Client: Here is the target, Protein MIX23 from Amphipoda, or possibly one domain of it: MAARQVTNCEDVQYLLRNLRVVDDKIIYALNLATPTQSFRDAIDPAVKCKQLFEELAANYKERSQLLERCLEQTTTRLTELRSIDPSTDTSINNRIKSERSKVRELRNEIAIEEILRERGRKVFSERCFPHYRGYEGW

And here is the starting design, a 91-residue minibinder: NEDDEEDELDEYADEFFRALYRMAVGDYSEEARREARRALRKIARFVRNESLREEFREALREFLMSVKGNPGLVRIVREFERAFKEEIDNQ

Structure prediction before any mutation:
């Protein structure tokens, strides 16, 4: 599947929040496959685990690609600003400060993504071991 | 040069904020607390003049604003604001 093009990173935290809600729904669906539920329209547990994990991993990949593109764009703008003689425009130093803050925010969001990946891997190990093991090493 | 110092400060700050997120989102482990403390000490030794110290204080204020909807994170940030002041005062 072709990656969606994103040309504007202004609201990346809002976009991430919305995309992360999908992960919560995947975890909820995984928990519904517990033995305490009726499995009236049951799918093979290994197949269900595989489907949910592949969706979670694809969503993580989409968010990671968004973050990396935005980090690259923001870093490029910072480099460009630093090449401008500040005596030509009194706003240059404030714009540099703003771009540095955006880089820091993006790196913070990347750190959150790593924590979410660790948590997701743990939930899958608790619910899917040993009949599906595709989360191992992720 | 000034750009190199800014980048190095930002790298150290990233390490520190990552450790604070680990404390709040993960499990409040003592390992994460020690990691945050180590990163803070690196920053305190790096910021040798008041200009660099104020840049880090501003980064702390920005982080605090970004987490103000989370009281647990606010308390952690305030704890480390005090720890930073102590590190600077002990130089």

How does it sit?

Consultant: All the structures and binding effects we discuss come from computation rather than measurement. The binder lays helices 1 and 3 against a helical, largely positive surface. On helix 1, Asp3, Glu6, Asp7 and Asp10 form a salt-bridge network with target Arg82, Arg100 and Arg104. Further along, binder Asp14, Phe17, Arg18, Tyr21 and Val25 follow the target from Arg104 to Arg119, crossing a hydrophobic patch. Helix 3 adds Glu55, Glu58 and Glu62, each paired with a positive target residue.

Client: What about Asp10Pro/Tyr21Ile?

Consultant: Asp10 pairs with target Arg100 and Arg104, and Tyr21 rests on target Asn108 and Ile112. Predicted affinity falls sharply, and no reliable binding arrangement emerges. Proline removes a charge and may distort the helix, while isoleucine lacks the ring's reach, but their effects can't be separated.

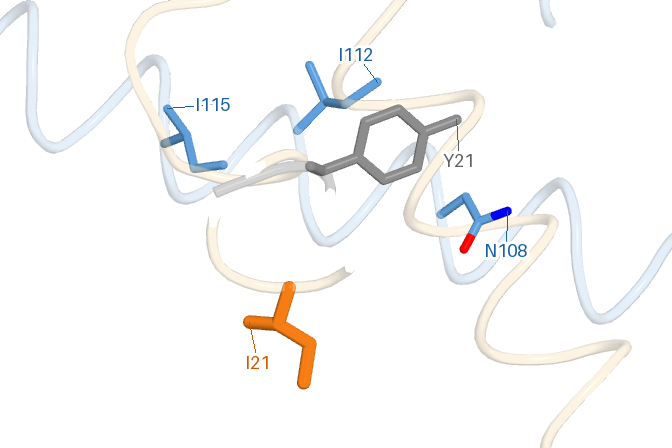
Tyr21Ile overlaid on the earlier pose near target Asn108, Ile112 and Ile115, with the old side chain gray, the new orange and target residues blue. Only one of the repeated predictions is pictured each time, with dashes for its possible hydrogen bonds; some don't hold up in repeat predictions, and the text doesn't count them.

Client: And Leu9Phe?

Consultant: Leu9 only grazes target Arg100. Predicted affinity is about unchanged, so leucine stays. Phenylalanine is just as peripheral, which probably explains it. Binder Glu55 gains contact with target Lys97, while binder Glu62 loses its bonds to target Ser101 and Arg104.

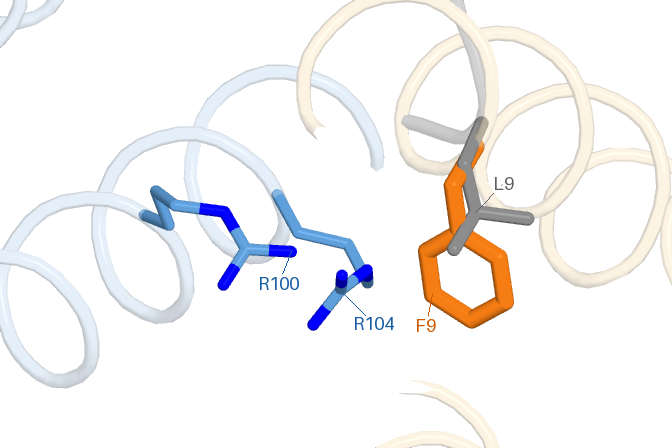
Leu9Phe beside target Arg100 and Arg104.

Client: What does Glu62Arg do?

Consultant: Glu62 hydrogen-bonds to target Ser101 and pairs with target Arg104. This candidate comes out far behind in the prediction, with no dependable placement. Losing those bonds was tolerated a moment ago, so the likelier problem is a bulky positive residue facing a positive surface.

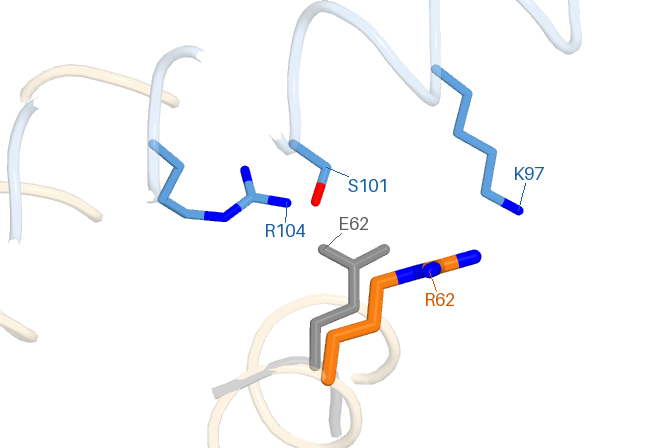
Glu62Arg overlaid on the earlier pose, with target Lys97, Ser101 and Arg104.

Client: How about Glu58Arg?

Consultant: Glu58 makes a salt bridge with target Lys97. The predicted effect is negative. Arginine lies against that lysine and hydrogen-bonds to target Ser101, but brings its charge near target Arg104. The new contacts apparently don't repay trading attraction for repulsion.

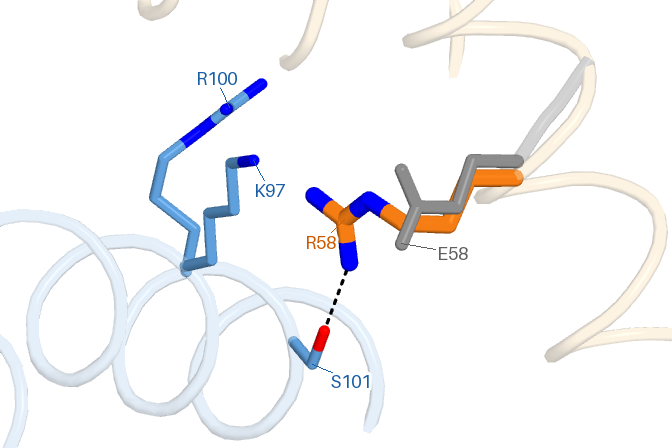
Glu58Arg with target Lys97, Arg100 and Ser101.

Client: What happens with Asp3Tyr/Phe17Asp?

Consultant: Asp3 pairs with target Arg82, and Phe17 leans on target Arg104. Predicted affinity falls steeply, leaving no trustworthy complex. Losing either the salt bridge or the aromatic bulk could be responsible.

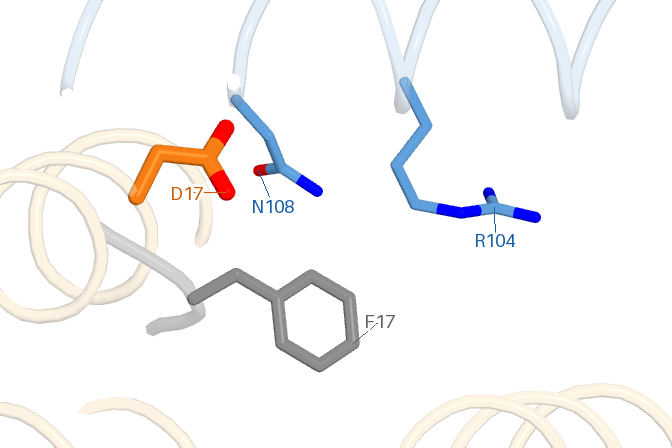
Phe17Asp overlaid on the earlier pose, near target Arg104 and Asn108.

Client: And Val25Tyr?

Consultant: Val25 touches target Ile115 and Arg119, and its backbone hydrogen-bonds to that arginine. Predicted affinity rises, and this becomes the working design. Tyrosine gives up the arginine contacts but spreads over target Ile112, Ile115 and Leu116, so its ring probably buries more of the hydrophobic patch.

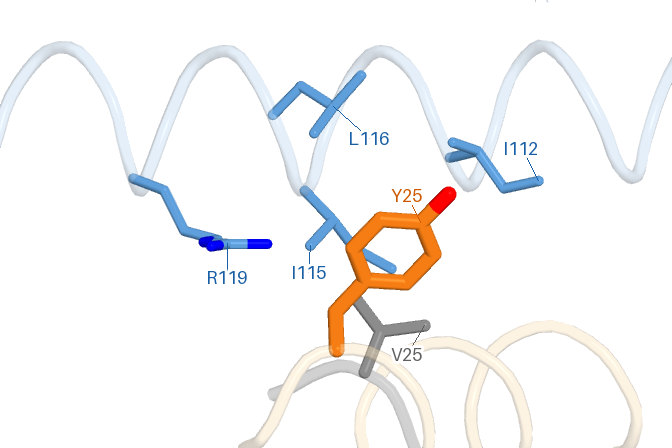
Val25Tyr among target Ile112, Ile115, Leu116 and Arg119.

Client: What does Phe17Leu/Arg18Lys do from there?

Consultant: Phe17 sits against target Arg104, and Arg18 against target Ala111. The predicted effect is strongly negative. Lysine keeps the alanine contact and adds a salt bridge to target Glu114, but leucine only brushes target Arg104 and Asn108, and binder Glu62 loses its polar bonds. The missing ring is a plausible cause, though neither substitution is isolated.

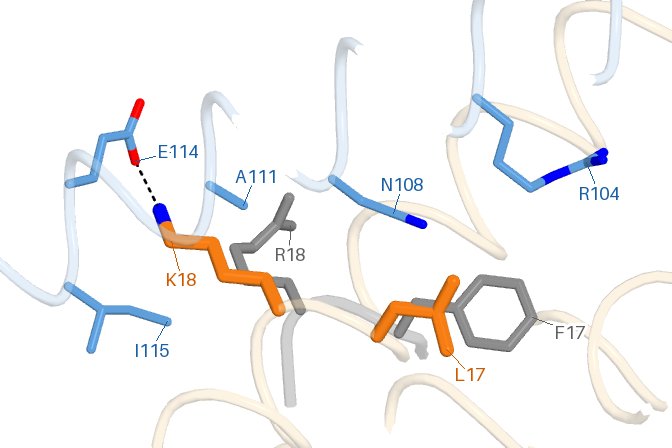
Phe17Leu/Arg18Lys with target Arg104, Asn108, Ala111, Glu114 and Ile115.

Client: How does Tyr21Ala fare?

Consultant: Tyr21 covers target Asn108 and Ile112. The candidate comes out behind in the prediction. Alanine scarcely reaches target Ile112 and Ile115, suggesting that the ring fills space a methyl group leaves empty.

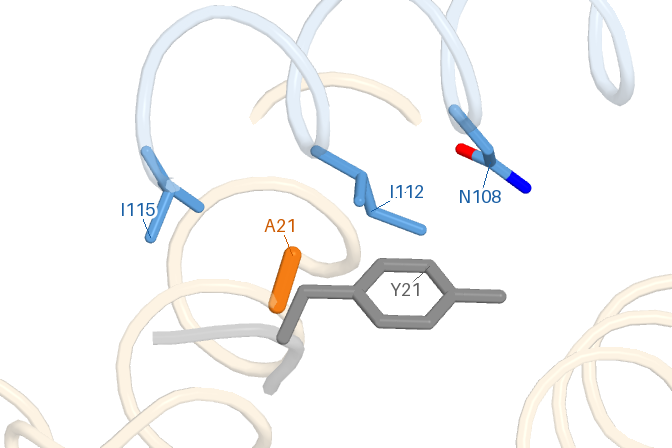
Tyr21Ala near target Asn108, Ile112 and Ile115.

Client: What about Glu6Pro?

Consultant: Glu6 bridges target Arg82 and Arg100. Predicted affinity falls a long way. Proline hardly meets target Arg100, and binder Asp3 loses its hold on target Arg82 too. Besides removing a charge, proline lacks the backbone hydrogen that helices use for bonding, so it may unsettle this end of helix 1.

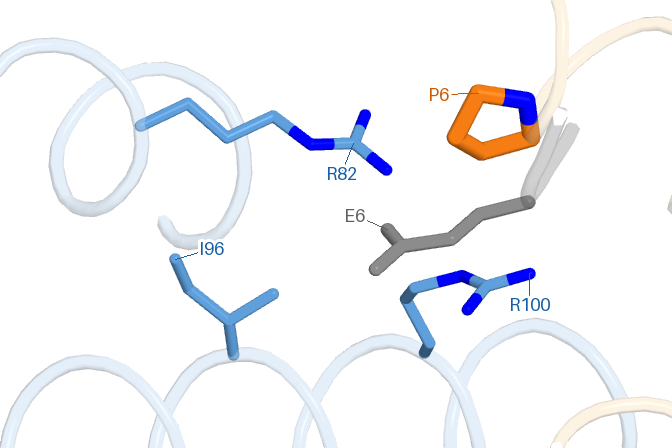
Glu6Pro with target Arg82, Ile96 and Arg100.

Client: And Phe17Gln/Tyr21Met?

Consultant: Phe17 contacts target Arg104, while Tyr21 contacts target Asn108 and Ile112. In the prediction, this pair comes out far behind. The binder sits differently, with glutamine hydrogen-bonding to target Asn108 and methionine just skimming target Ile112. Flexible chains may seat the helix less well than rigid rings.

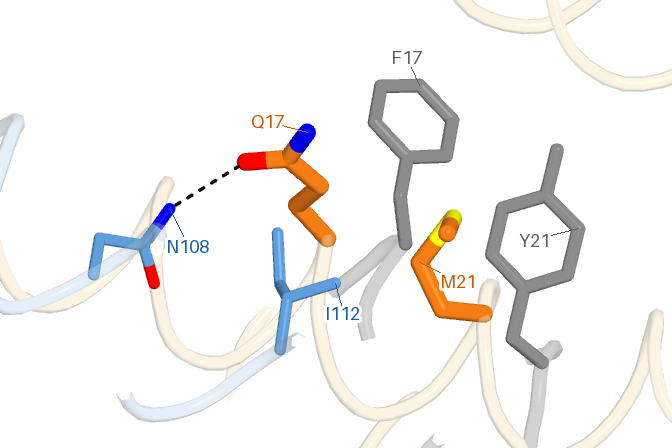
Phe17Gln/Tyr21Met near target Asn108 and Ile112, with the old binder overlaid on the new pose.

Client: What comes of Asp14Asn/Arg22Tyr?

Consultant: In the working design, Asp14 forms a salt bridge with target Arg107, and Arg22 touches target Ile115. The predicted effect is positive, so both substitutions carry forward. Asparagine still lies against the arginine, without the bridge. Tyrosine keeps the isoleucine contact and also rests on target Glu118, hydrogen-bonding to it.

Elsewhere, binder Arg18 pairs with target Glu114, and the backbone of binder Tyr25 bonds to target Arg119. Target Arg104 now packs against binder Asp10 instead of Phe17. The new ring and its hydroxyl could explain the gain, but neither substitution can take sole credit.

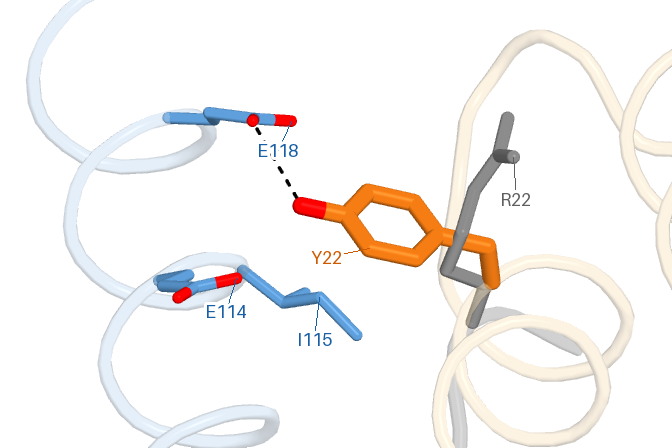
Arg22Tyr beside target Glu114, Ile115 and Glu118.

Client: What about Asp10Glu?

Consultant: Asp10 bridges target Arg100 and Arg104 and nestles against the latter. Predicted affinity falls heavily, and the binder has no convincing placement. Since the charge is the same, the site probably needs aspartate's shorter reach.

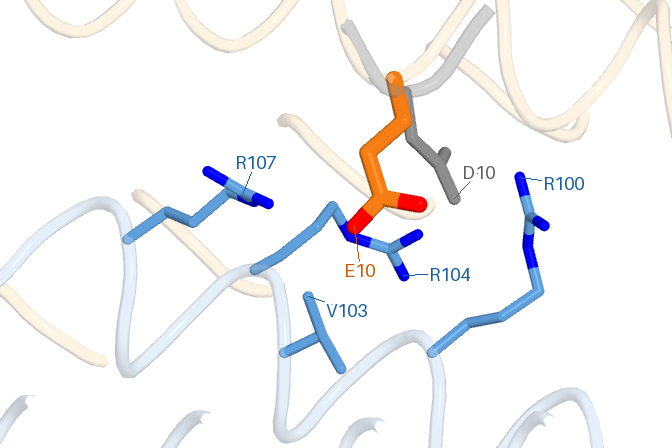
Asp10Glu with target Arg100, Val103, Arg104 and Arg107.

Client: And Tyr25Leu/Arg57Ile?

Consultant: Tyr25 now lies on target Ile115 and Arg119, while Arg57 has no lasting target contact. This candidate comes out far behind in the prediction. Leucine retains only the isoleucine contact, binder Ile57 stays off the target, and binder Glu62 stops packing against target Ser101. Losing the ring fits the earlier gain from tyrosine, although Arg57Ile might affect the binder's own fold.

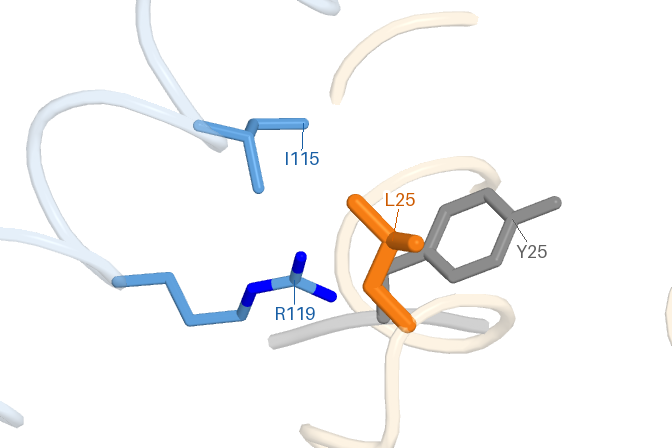
Tyr25Leu next to target Ile115 and Arg119.

Client: How does Asn14Glu do?

Consultant: Asn14 rests against target Arg107. Predicted affinity falls. Glutamate keeps that contact but forms no salt bridge. Meanwhile binder Arg18 loses its pairing with target Glu114, and packing is lost at target Ile115 and Ser101. The longer chain may nudge the wider interface out of alignment.

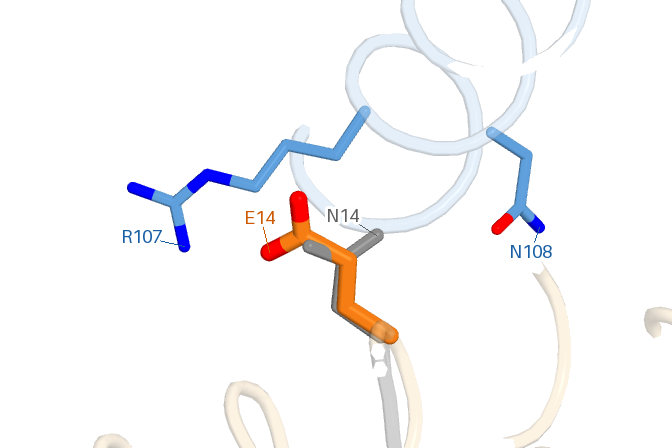
Asn14Glu beside target Arg107 and Asn108.

Client: What about Tyr21Lys?

Consultant: Tyr21 still covers target Asn108 and Ile112. The predicted effect is negative, and large. Lysine hydrogen-bonds to the asparagine and touches target Ala111 but abandons the isoleucine, and binder Tyr25 loses its backbone bond to target Arg119. A polar contact seems a poor replacement for hydrophobic cover.

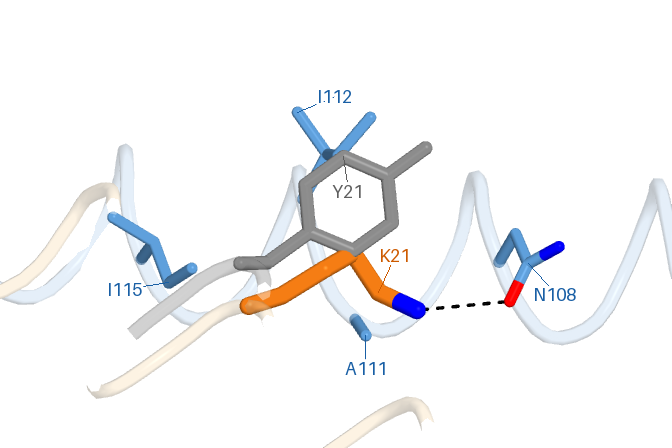
Tyr21Lys with target Asn108, Ala111, Ile112 and Ile115.

Client: And Leu9Phe/Glu55Arg?

Consultant: Leu9 brushes target Arg100, and Glu55 forms a salt bridge with it. Predicted affinity falls sharply. The binder shifts position, leaving phenylalanine without a stable partner and arginine only grazing target Ser101. Leu9Phe alone was neutral in the starting design, so the charge reversal is the likelier cause.

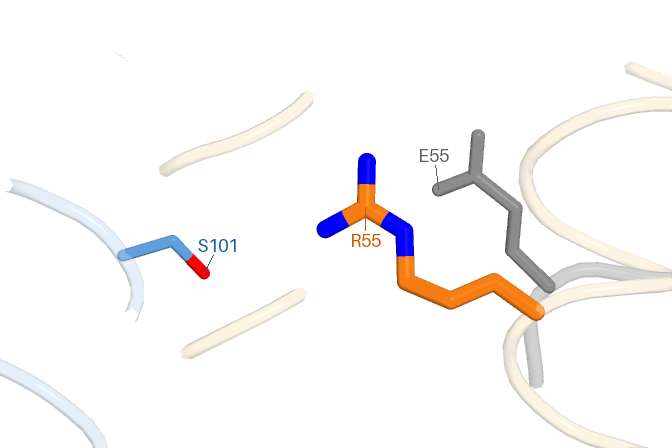
Glu55Arg near target Ser101, with the old binder overlaid on the new pose.

Client: What does Asn1Ser/Phe17Leu do?

Consultant: Asn1, in a loop, has no persistent target contact, and Phe17 now only skims target Asn108. The pair comes out far behind in the prediction. The binder docks differently, with leucine against target Ile112. The old contacts don't explain so large a loss. Phe17 may support the binder's shape, but it never changes alone.

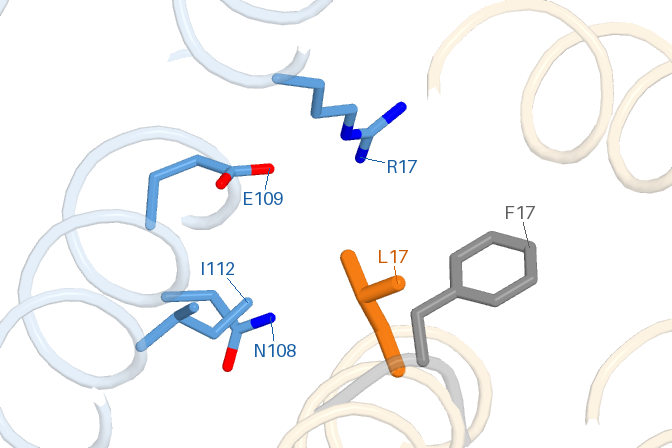
Phe17Leu with target Arg17, Asn108, Glu109 and Ile112, the old binder overlaid on the new pose.

Client: Which design is best overall?

Consultant: The one carrying Asp14Asn/Arg22Tyr/Val25Tyr. It comes out far ahead of the start in the prediction, with a confidently modelled interface. Its sequence is: NEDDEEDELDEYANEFFRALYYMAYGDYSEEARREARRALRKIARFVRNESLREEFREALREFLMSVKGNPGLVRIVREFERAFKEEIDNQ

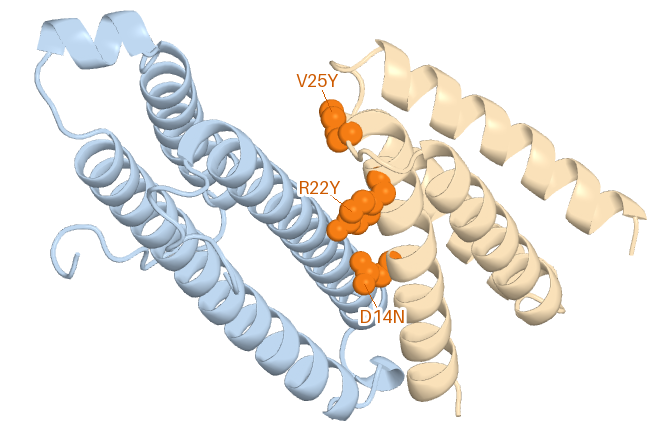
The whole final complex, with the target pale blue, the binder pale orange and side chains that differ from the start as orange spheres.

Client: So what does this target want from a binder?

Consultant: The predictions favor acidic residues at one end of the site and aromatic rings at the other. Binder Asp3, Glu6, Asp7, Asp10, Glu55 and Glu62 meet target Arg82, Arg100 and Arg104, with aspartate preferred to glutamate at position 10. Tyrosines at binder positions 21, 22 and 25 cover target Ile112 and Ile115 and reach the polar residues around them.

Binder position 14 does better with asparagine than glutamate, while binder Arg18 and Asp27 add salt bridges to target Glu114 and Lys122. Binder Phe17 is worth keeping despite its light contact, since every candidate replacing it comes out far behind in the prediction, though always with another substitution alongside.

The predictions disfavor proline in helix 1, arginine at binder positions 55, 58 and 62, and non-aromatic replacements at 21 and 25. They also suggest judging the whole interface, because a new hydrogen bond or salt bridge often fails to repay lost packing or a mismatched charge.